Target, a hemerythrin domain-containing protein from a Chlorobiota bacterium (possibly one domain of it): MTSLITELIEEHKALKSLLSEVYNYISSTEKKIEFVNKLKDIVVAHIGKEDAELYPFLNKEAEKDANLKIKLDLFAKDWDGISEFANYYIEKYSKGEFDGSFADDTAKLLSTLRQRMMKEEISLYSEYDKRFKQ

Starting binder, a 115-residue nanobody: QVQLVESGGGLVQAGGSLRLSCAASGFTISFHETAWYRQAPGKEREWVAAISPTGDSTKYADSVKGRFTISRDNAKNTVYLQMNSLKPEDTAVYYCYVLGQREYWGQGTQVTVSA

Here is the predicted structure of the unmutated complex.
């Protein structure tokens, strides 16, 4: 495994750890906001590393590999839906706008993020390791 | 449909100000660094400014430092460029850019600064 993919998987572990602790944060409005802000910080930093280091390399490789191009397009489309929901969640709940939707929204976000991380680890990250190792 | 749409360009006298907007639709820009580029007639496209996903870090080309301010409103899925103390050499088509899982470019908005 390349150092980049090792770092990305470690960031996934940090996110998974936060998600597994969600019930430690539901005791008060202050704790709920703390959870949302920790989630935001981890996701923003992780996506920033992927944007800067993972995708520029893979998109360059996809110019000469049609199968890789198709895979990257599918991952990008999947991210469009995930990021729309994640932004809704973060913008609403970081402002303290907690209502009856919070529990269902949180469960949906956790499930969605776990599924995305699994797809990246099983499929996308191996495409980087195959090519970058030289 | 995925789009970046710039607005707010126009004709302004030197020393004047304009505020450009870039609204994203069909995808969310709040997790991605965004940037403004510009292209004058007969020149290569050049970078102008960039802003971090949270808006807490900004960078500027030397030619615009102190005159231009990039900002964002993630609730509106929009990035802004406030351009002050405009000069004729700022005349260009201004483009919004996002490098995420793909490259996204806007269609551009014309800024013309008359002497």
């Amino acid at each position: 495994m390349t150092s980049l993919i090792t770092e990305l998987i470690e960031e996934h572990k940090a996110l998974k750890s936060l998600l597994s602790e969600v019930y430690n944060y539901i005791s008060s409005t202050e704790k709920k906001i703390e959870f949302v802000n920790k989630l935001k910080d981890i996701v923003v930093a992780h996506i920033g590393k992927e944007d800067a280091e993972l995708y520029p390399f893979l998109n360059k490789e996809a110019e000469k590999d049609a199968n890789l191009k198709i895979k990257l397009d599918l991952f990008a489309k999947d991210w469009d839906g995930i990021s729309e929901f994640a932004n809704y969640y973060i913008e609403k709940y970081s402002k303290g706008e907690f209502d009856g939707s919070f529990a269902d929204d949180t469960a949906k976000l956790l499930s969605t993020l776990r599924q995305r991380m699994m797809k990246e680890e099983i499929s996308l990250y191996s495409e980087y390791d195959k090519r970058f190792k030289q | 449909q995925v789009q970046l749409v710039e607005s707010g360009g126009g004709l302004v006298q030197a020393g004047g100000s304009l505020r450009l907007s870039c609204a994203a639709s069909g995808f969310t820009i709040s997790f991605h660094e965004t940037a403004w580029y510009r292209q004058a007639p007969g020149k290569e496209r050049e970078w102008v400014a960039a802003i971090s996903p949270t808006g807490d870090s900004t960078k500027y080309a030397d030619s615009v430092k102190g005159r231009f301010t990039i900002s964002r409103d993630n609730a509106k899925n929009t990035v802004y460029l406030q351009m002050n103390s405009l000069k004729p050499e700022d005349t260009a088509v201004y483009y919004c850019y996002v490098l995420g899982q793909r490259e996204y470019w806007g269609q551009g908005t014309q800024v013309t600064v008359s002497a």

The site lay on the target's helices, where nonpolar residues such as V43, I47, W79 and I90 sat among polar ones such as D51, D80, S83 and N87. The nanobody met it mainly through the loops CDR1 and CDR3, with CDR2 resting against target V44. Numbering runs sequentially along each chain, not by an antibody scheme.

All structures and outcomes here were computed, and no affinity was measured. Each mutant carried one replacement and was compared with the parent sequence, meaning the best design up to that point.

The replacement L99P, in CDR3, made the modelled interaction much stronger. Leucine had grazed target D51 and P56, and proline grazed only D51. Elsewhere, binder Q101 gained a hydrogen bond to target Y55, while binder T54 lost contact with target V44. Proline restricts the backbone, so it may have helped by holding the loop in a useful shape. This mutant became the parent sequence.

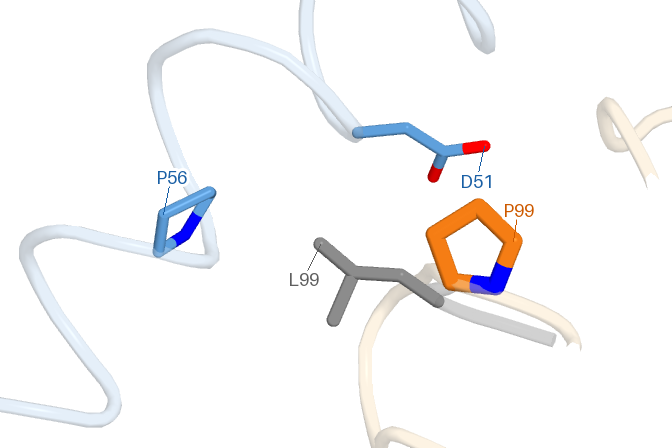
L99P is shown beside target D51 and P56, with the old side chain gray, the new one orange and target residues blue. These views use one predicted model apiece and draw its polar contacts as dashes; the text follows the consensus of the predictions, so the two can differ.

Next door, G100F came out far behind in the prediction. Glycine had made only light contact with target D51, Y55 and N59, and with phenylalanine the binder could not be placed reliably. A large ring may not fit where there had been no side chain.

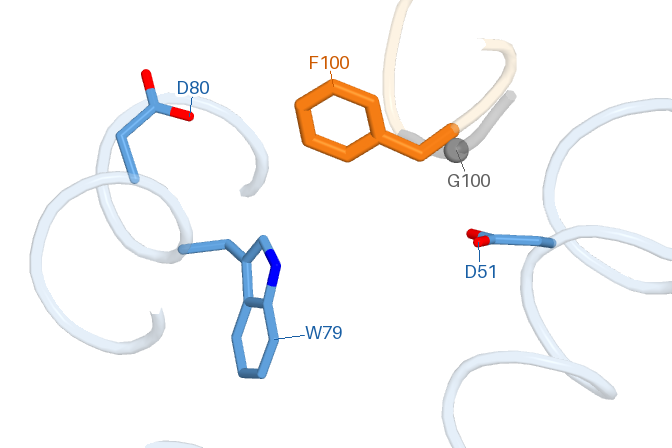
G100F is shown with target D51, W79 and D80.

With G100L, the modelled interaction was also much weaker. Glycine's light contacts again gave way to an uncertain complex. Leucine is not aromatic, which suggested that the trouble lay in bulk or greasiness beside these polar target residues.

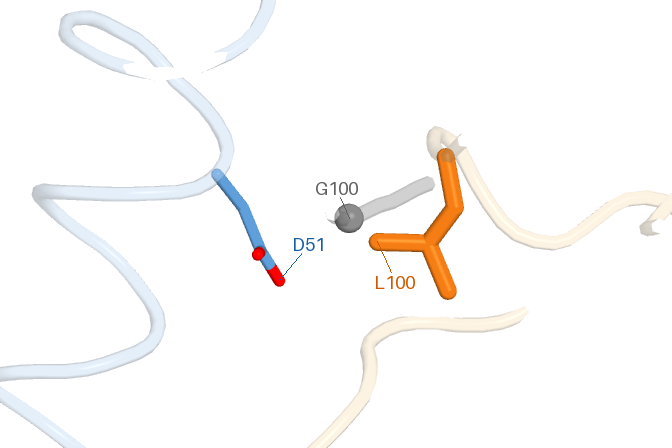
G100L, laid onto the earlier design's pose, is shown with target D51.

In CDR1, F31Y fell far behind in the prediction. Phenylalanine had nestled among target V43, I47, W79, S83, A86, N87 and I90, whereas the tyrosine mutant had no trustworthy placement. Tyrosine adds just a hydroxyl, but a snug, largely nonpolar pocket may offer that group neither room nor a hydrogen-bonding partner.

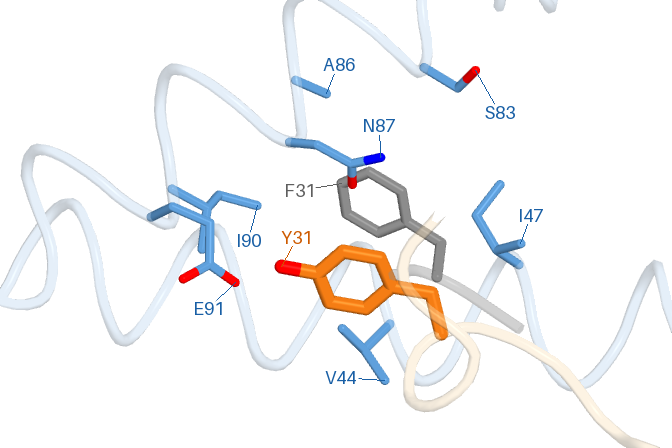
F31Y is shown among target V44, I47, S83, A86, N87, I90 and E91.

G100S left the modelled interaction about as strong as before. Serine brushed target D51 and Y55 as glycine had, and grazed W79 in place of N59, while binder H32 settled against target W79. Set beside phenylalanine and leucine, this suggested that the position tolerated a small polar side chain without profiting from it. Glycine stayed.

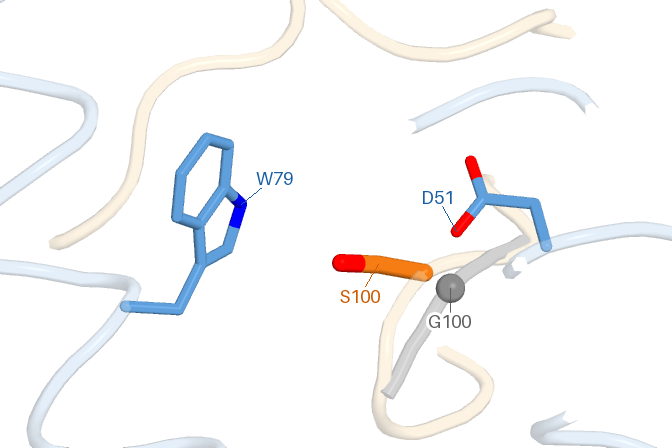
G100S is shown with target D51 and W79.

The CDR1 mutant G26N came out level in the prediction. Both glycine and asparagine merely skimmed target D80, as might be expected at the rim of an interface. Binder R102 gained a salt bridge, a backbone hydrogen bond and packing with target D73, but these brought no overall advantage, and the replacement was not kept.

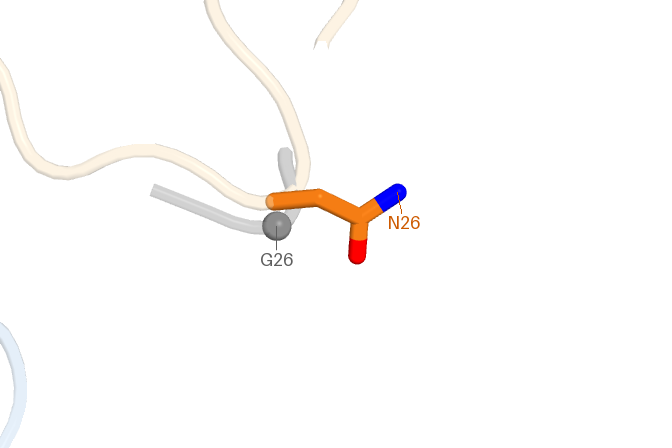
G26N is shown alone, with no target residue close enough to be drawn.

H32Y, also in CDR1, weakened the modelled interaction greatly. Histidine had hydrogen-bonded to target D51 and W79, and with tyrosine no dependable arrangement of the complex emerged. Histidine's compact ring can both donate and accept hydrogen bonds, and the longer tyrosine probably could not reproduce that geometry.

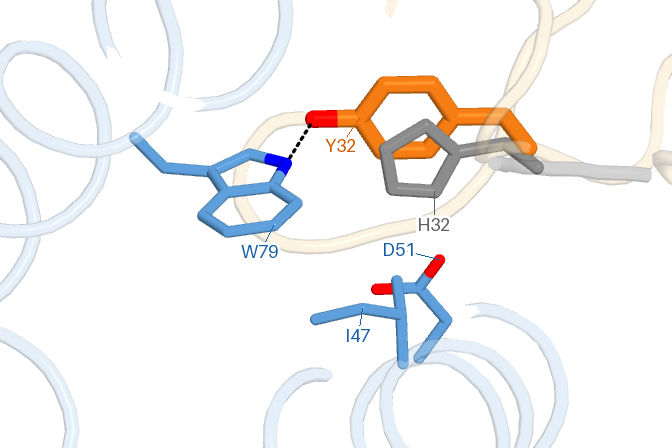
H32Y is shown with target I47, D51 and W79.

At the same position, H32K finished far behind in the prediction. Lysine formed a salt bridge with target D51 but gave up the hydrogen bond to W79, and binder Q101 lost its bond to target Y55. Pairing opposite charges was apparently a poor substitute for a ring that engaged both neighbours.

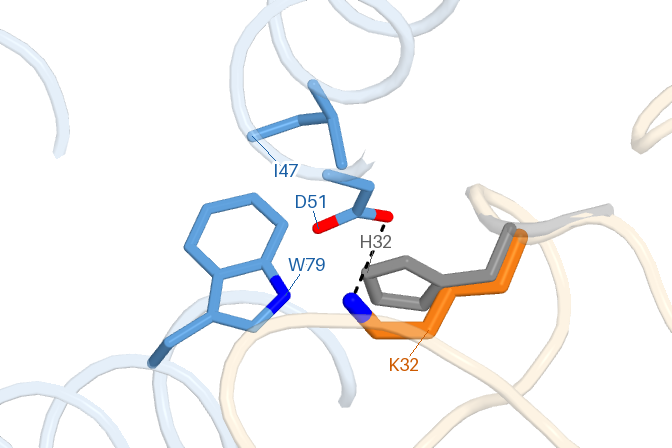
H32K is shown with target I47, D51 and W79.

The modelled interaction became much weaker with F31P. Phenylalanine's broad contact with the target pocket gave way to a complex too uncertain to interpret. Proline is too short to fill the same space, and it may also have distorted CDR1.

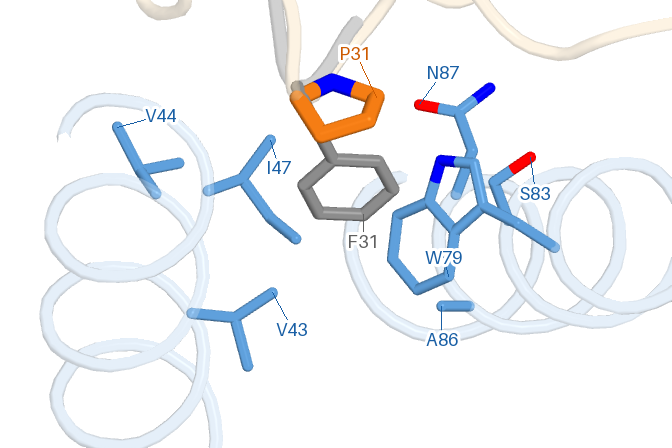
F31P, laid onto the earlier design's pose, is shown with target V43, V44, I47, W79, S83, A86 and N87.

In CDR2, P53G made little difference to the modelled interaction. Proline had rested against target V44, which glycine hardly reached, but binder T54 took up that contact. Binder D56 also came near the like-charged target D41, and binder Q101 lost its bond to target Y55. The proline seemed dispensable, but removing it gained nothing, so it remained.

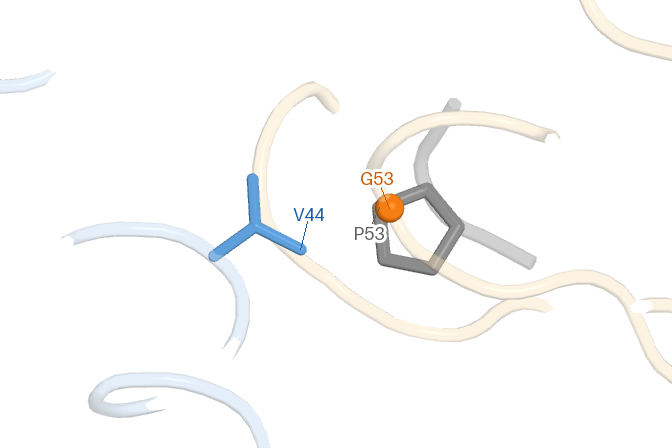
P53G is shown with target V44.

R102S put the mutant far behind in the prediction. In the parent sequence, this CDR3 arginine lay against target A76 and formed a salt bridge with D80. With serine, the binder's position became uncertain. The likely loss was both reach and positive charge along an acidic stretch of helix.

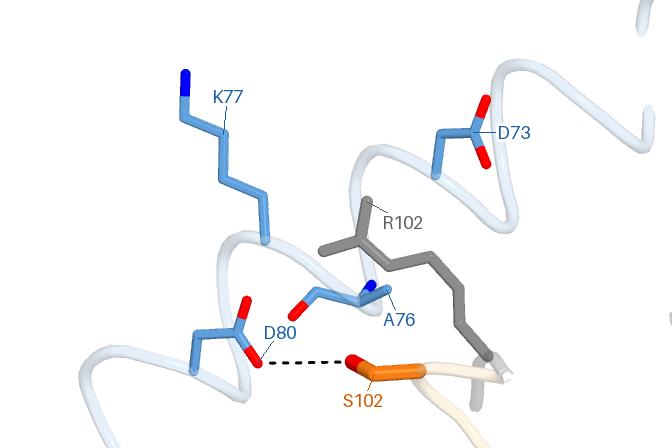
R102S is shown with target D73, A76, K77 and D80.

H32T gave a much weaker modelled interaction. Threonine only grazed target D51 and made neither of histidine's hydrogen bonds, and new contacts from binder F31 and T54 to target V44 did not compensate. Together with tyrosine and lysine, this suggested that the position needed polar atoms at just the spacing histidine supplied.

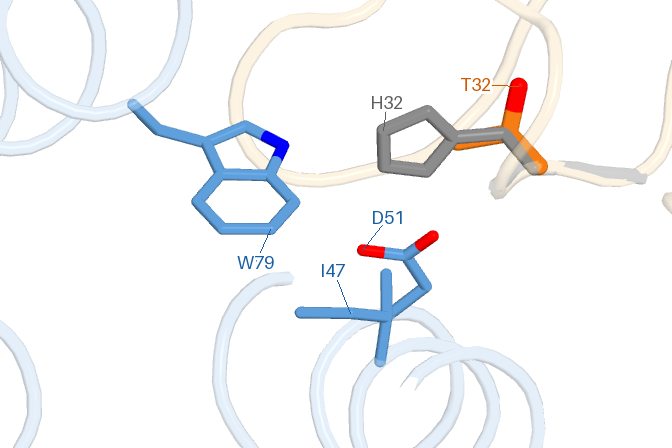
H32T is shown with target I47, D51 and W79.

The CDR1 replacement T28S came out ahead in the prediction. Threonine had lain against target S83 and N87 and hydrogen-bonded to the backbone of E84. Serine kept the packing and instead bonded through its own backbone to S83. Binder H32 gained packing against target W79 and binder Y104 a hydrogen bond to target D80, although binder Q101 lost its bond to target Y55. Shedding a methyl group may have let the loop sit more comfortably against the helix. This mutant became the parent sequence.

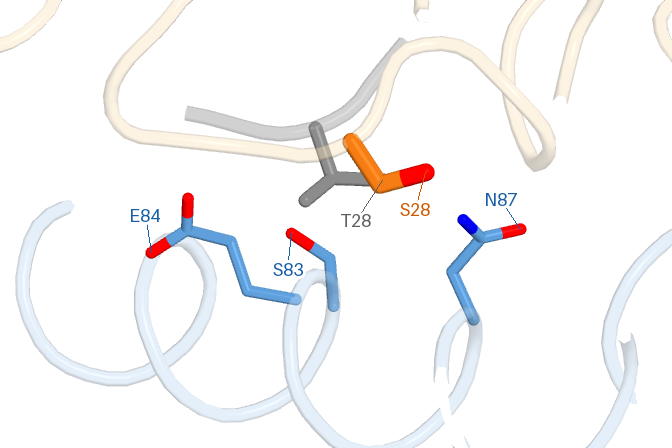
T28S is shown with target S83, E84 and N87.

With F31L, the modelled interaction weakened sharply. Leucine still reached target V43 and W79, but lost I47, S83, A86, N87 and I90. Binder S28, S30 and P99 gained packing against target E84, N87 and D51, respectively, without making up the difference. As tyrosine and proline had also hinted, the pocket seemed to require phenylalanine's size and shape as well as its nonpolar character.

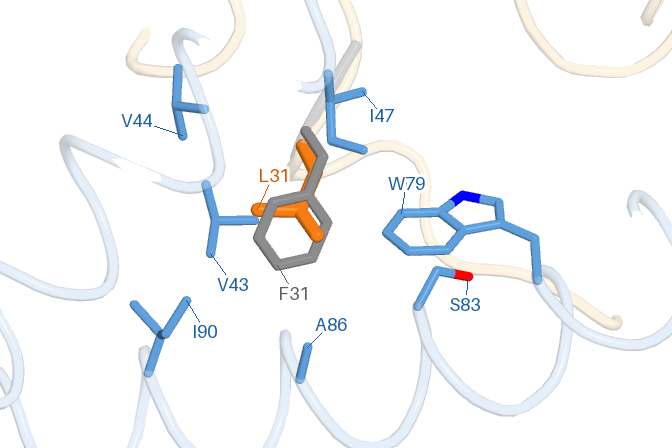
F31L is shown among target V43, V44, I47, W79, S83, A86 and I90.

S28Y landed far behind in the prediction. Tyrosine lay against target S83, E84 and N87, but serine's backbone hydrogen bond to S83 was gone. Although binder P99 moved against target D51, binder F31 lost target I47 and binder Q101 lost a hydrogen bond to target R116. The large ring probably pushed the loop away from the helix and disturbed its neighbours.

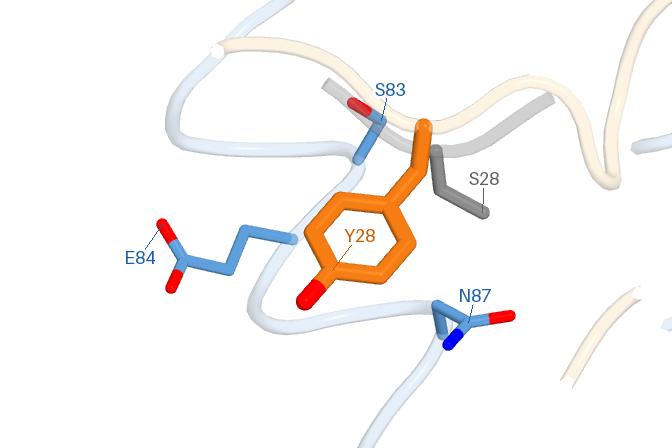
S28Y is shown with target S83, E84 and N87.

In CDR3, Q101W made the modelled interaction weaker. Tryptophan kept glutamine's packing against target Y55, A76 and W79, but exchanged the hydrogen bond to R116 for one to D80. Binder F31 also gained contact with target V44. The contacts did not clearly explain the drop, though glutamine's amide can accept a hydrogen bond from arginine, which tryptophan's ring nitrogen cannot.

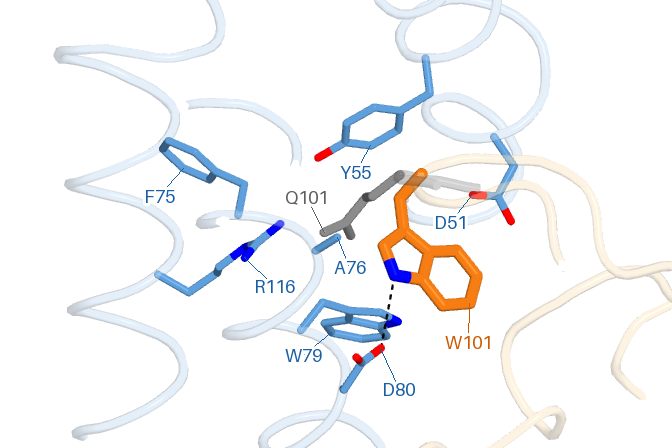
Q101W is shown with target D51, Y55, F75, A76, W79, D80 and R116.

The modelled interaction grew stronger with F27H, in CDR1. Phenylalanine had simply leaned on target D80, whereas histidine hydrogen-bonded to it. The backbones of binder G26 and framework N74 also gained hydrogen bonds, to target E84 and N87 respectively. A polar ring was plausibly a better neighbour for a carboxylate than a nonpolar one. This mutant became the parent sequence.

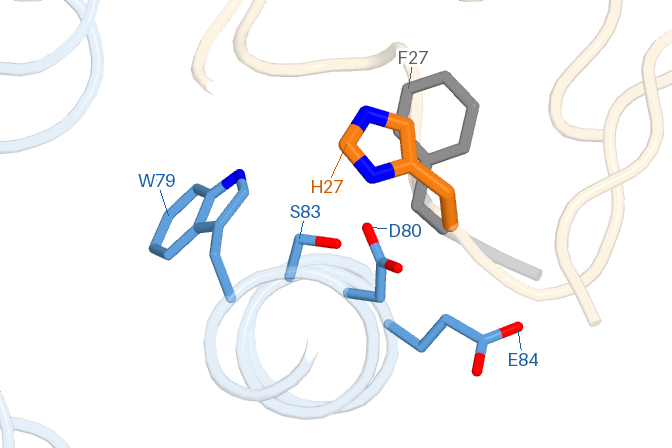
F27H is shown with target W79, D80, S83 and E84.

S28Q came out far behind in the prediction. Like tyrosine, glutamine lay against target S83, E84 and N87 without the backbone hydrogen bond to S83. Binder V2 lost contact with target D80, binder G26 its bond to target E84, and binder F31 its contact with target I47. Since serine had outranked threonine, tyrosine and glutamine, small size seemed to be what mattered here.

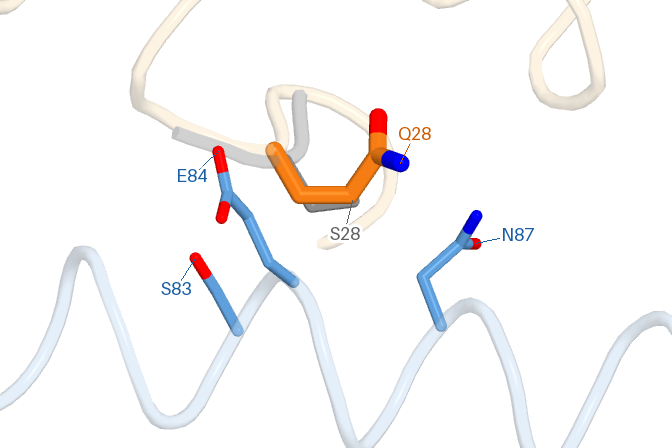
S28Q is shown with target S83, E84 and N87.

The best design overall carried L99P, T28S and F27H, and its modelled interaction was much stronger than that of the starting binder, with a confidently predicted interface.

Final sequence: QVQLVESGGGLVQAGGSLRLSCAASGHSISFHETAWYRQAPGKEREWVAAISPTGDSTKYADSVKGRFTISRDNAKNTVYLQMNSLKPEDTAVYYCYVPGQREYWGQGTQVTVSA

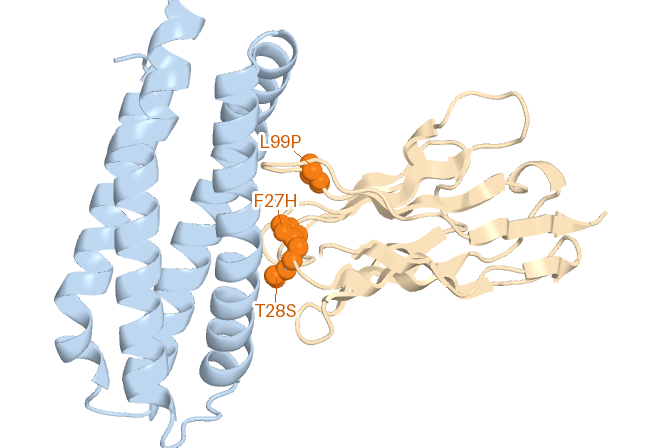
The whole final complex is shown with the target pale blue, the binder pale orange and the side chains that differ from the start as orange spheres.

For this target, the predictions favored an interface built around binder F31 and H32. Phenylalanine filled the pocket lined by target V43, I47, W79, A86 and I90, while histidine hydrogen-bonded to target D51 and W79. Every replacement tried at either position came out far behind. Nearby, the predictions favored a hydrogen-bonding ring at binder position 27, facing target D80, and a small serine at 28, close against target S83 and N87.

In CDR3, they favored proline at 99, glycine or serine at 100, glutamine at 101 to lie along target Y55, A76 and W79 and bond to R116, and a long, positive arginine at 102 within reach of target D73 or D80. Binder positions 26 and 53 tolerated the one replacement tried at each. The predictions argued against bulk at binder positions 28 and 100, tryptophan at 101, a short uncharged side chain at 102, and any of the tested departures from the shape and chemistry of F31 and H32.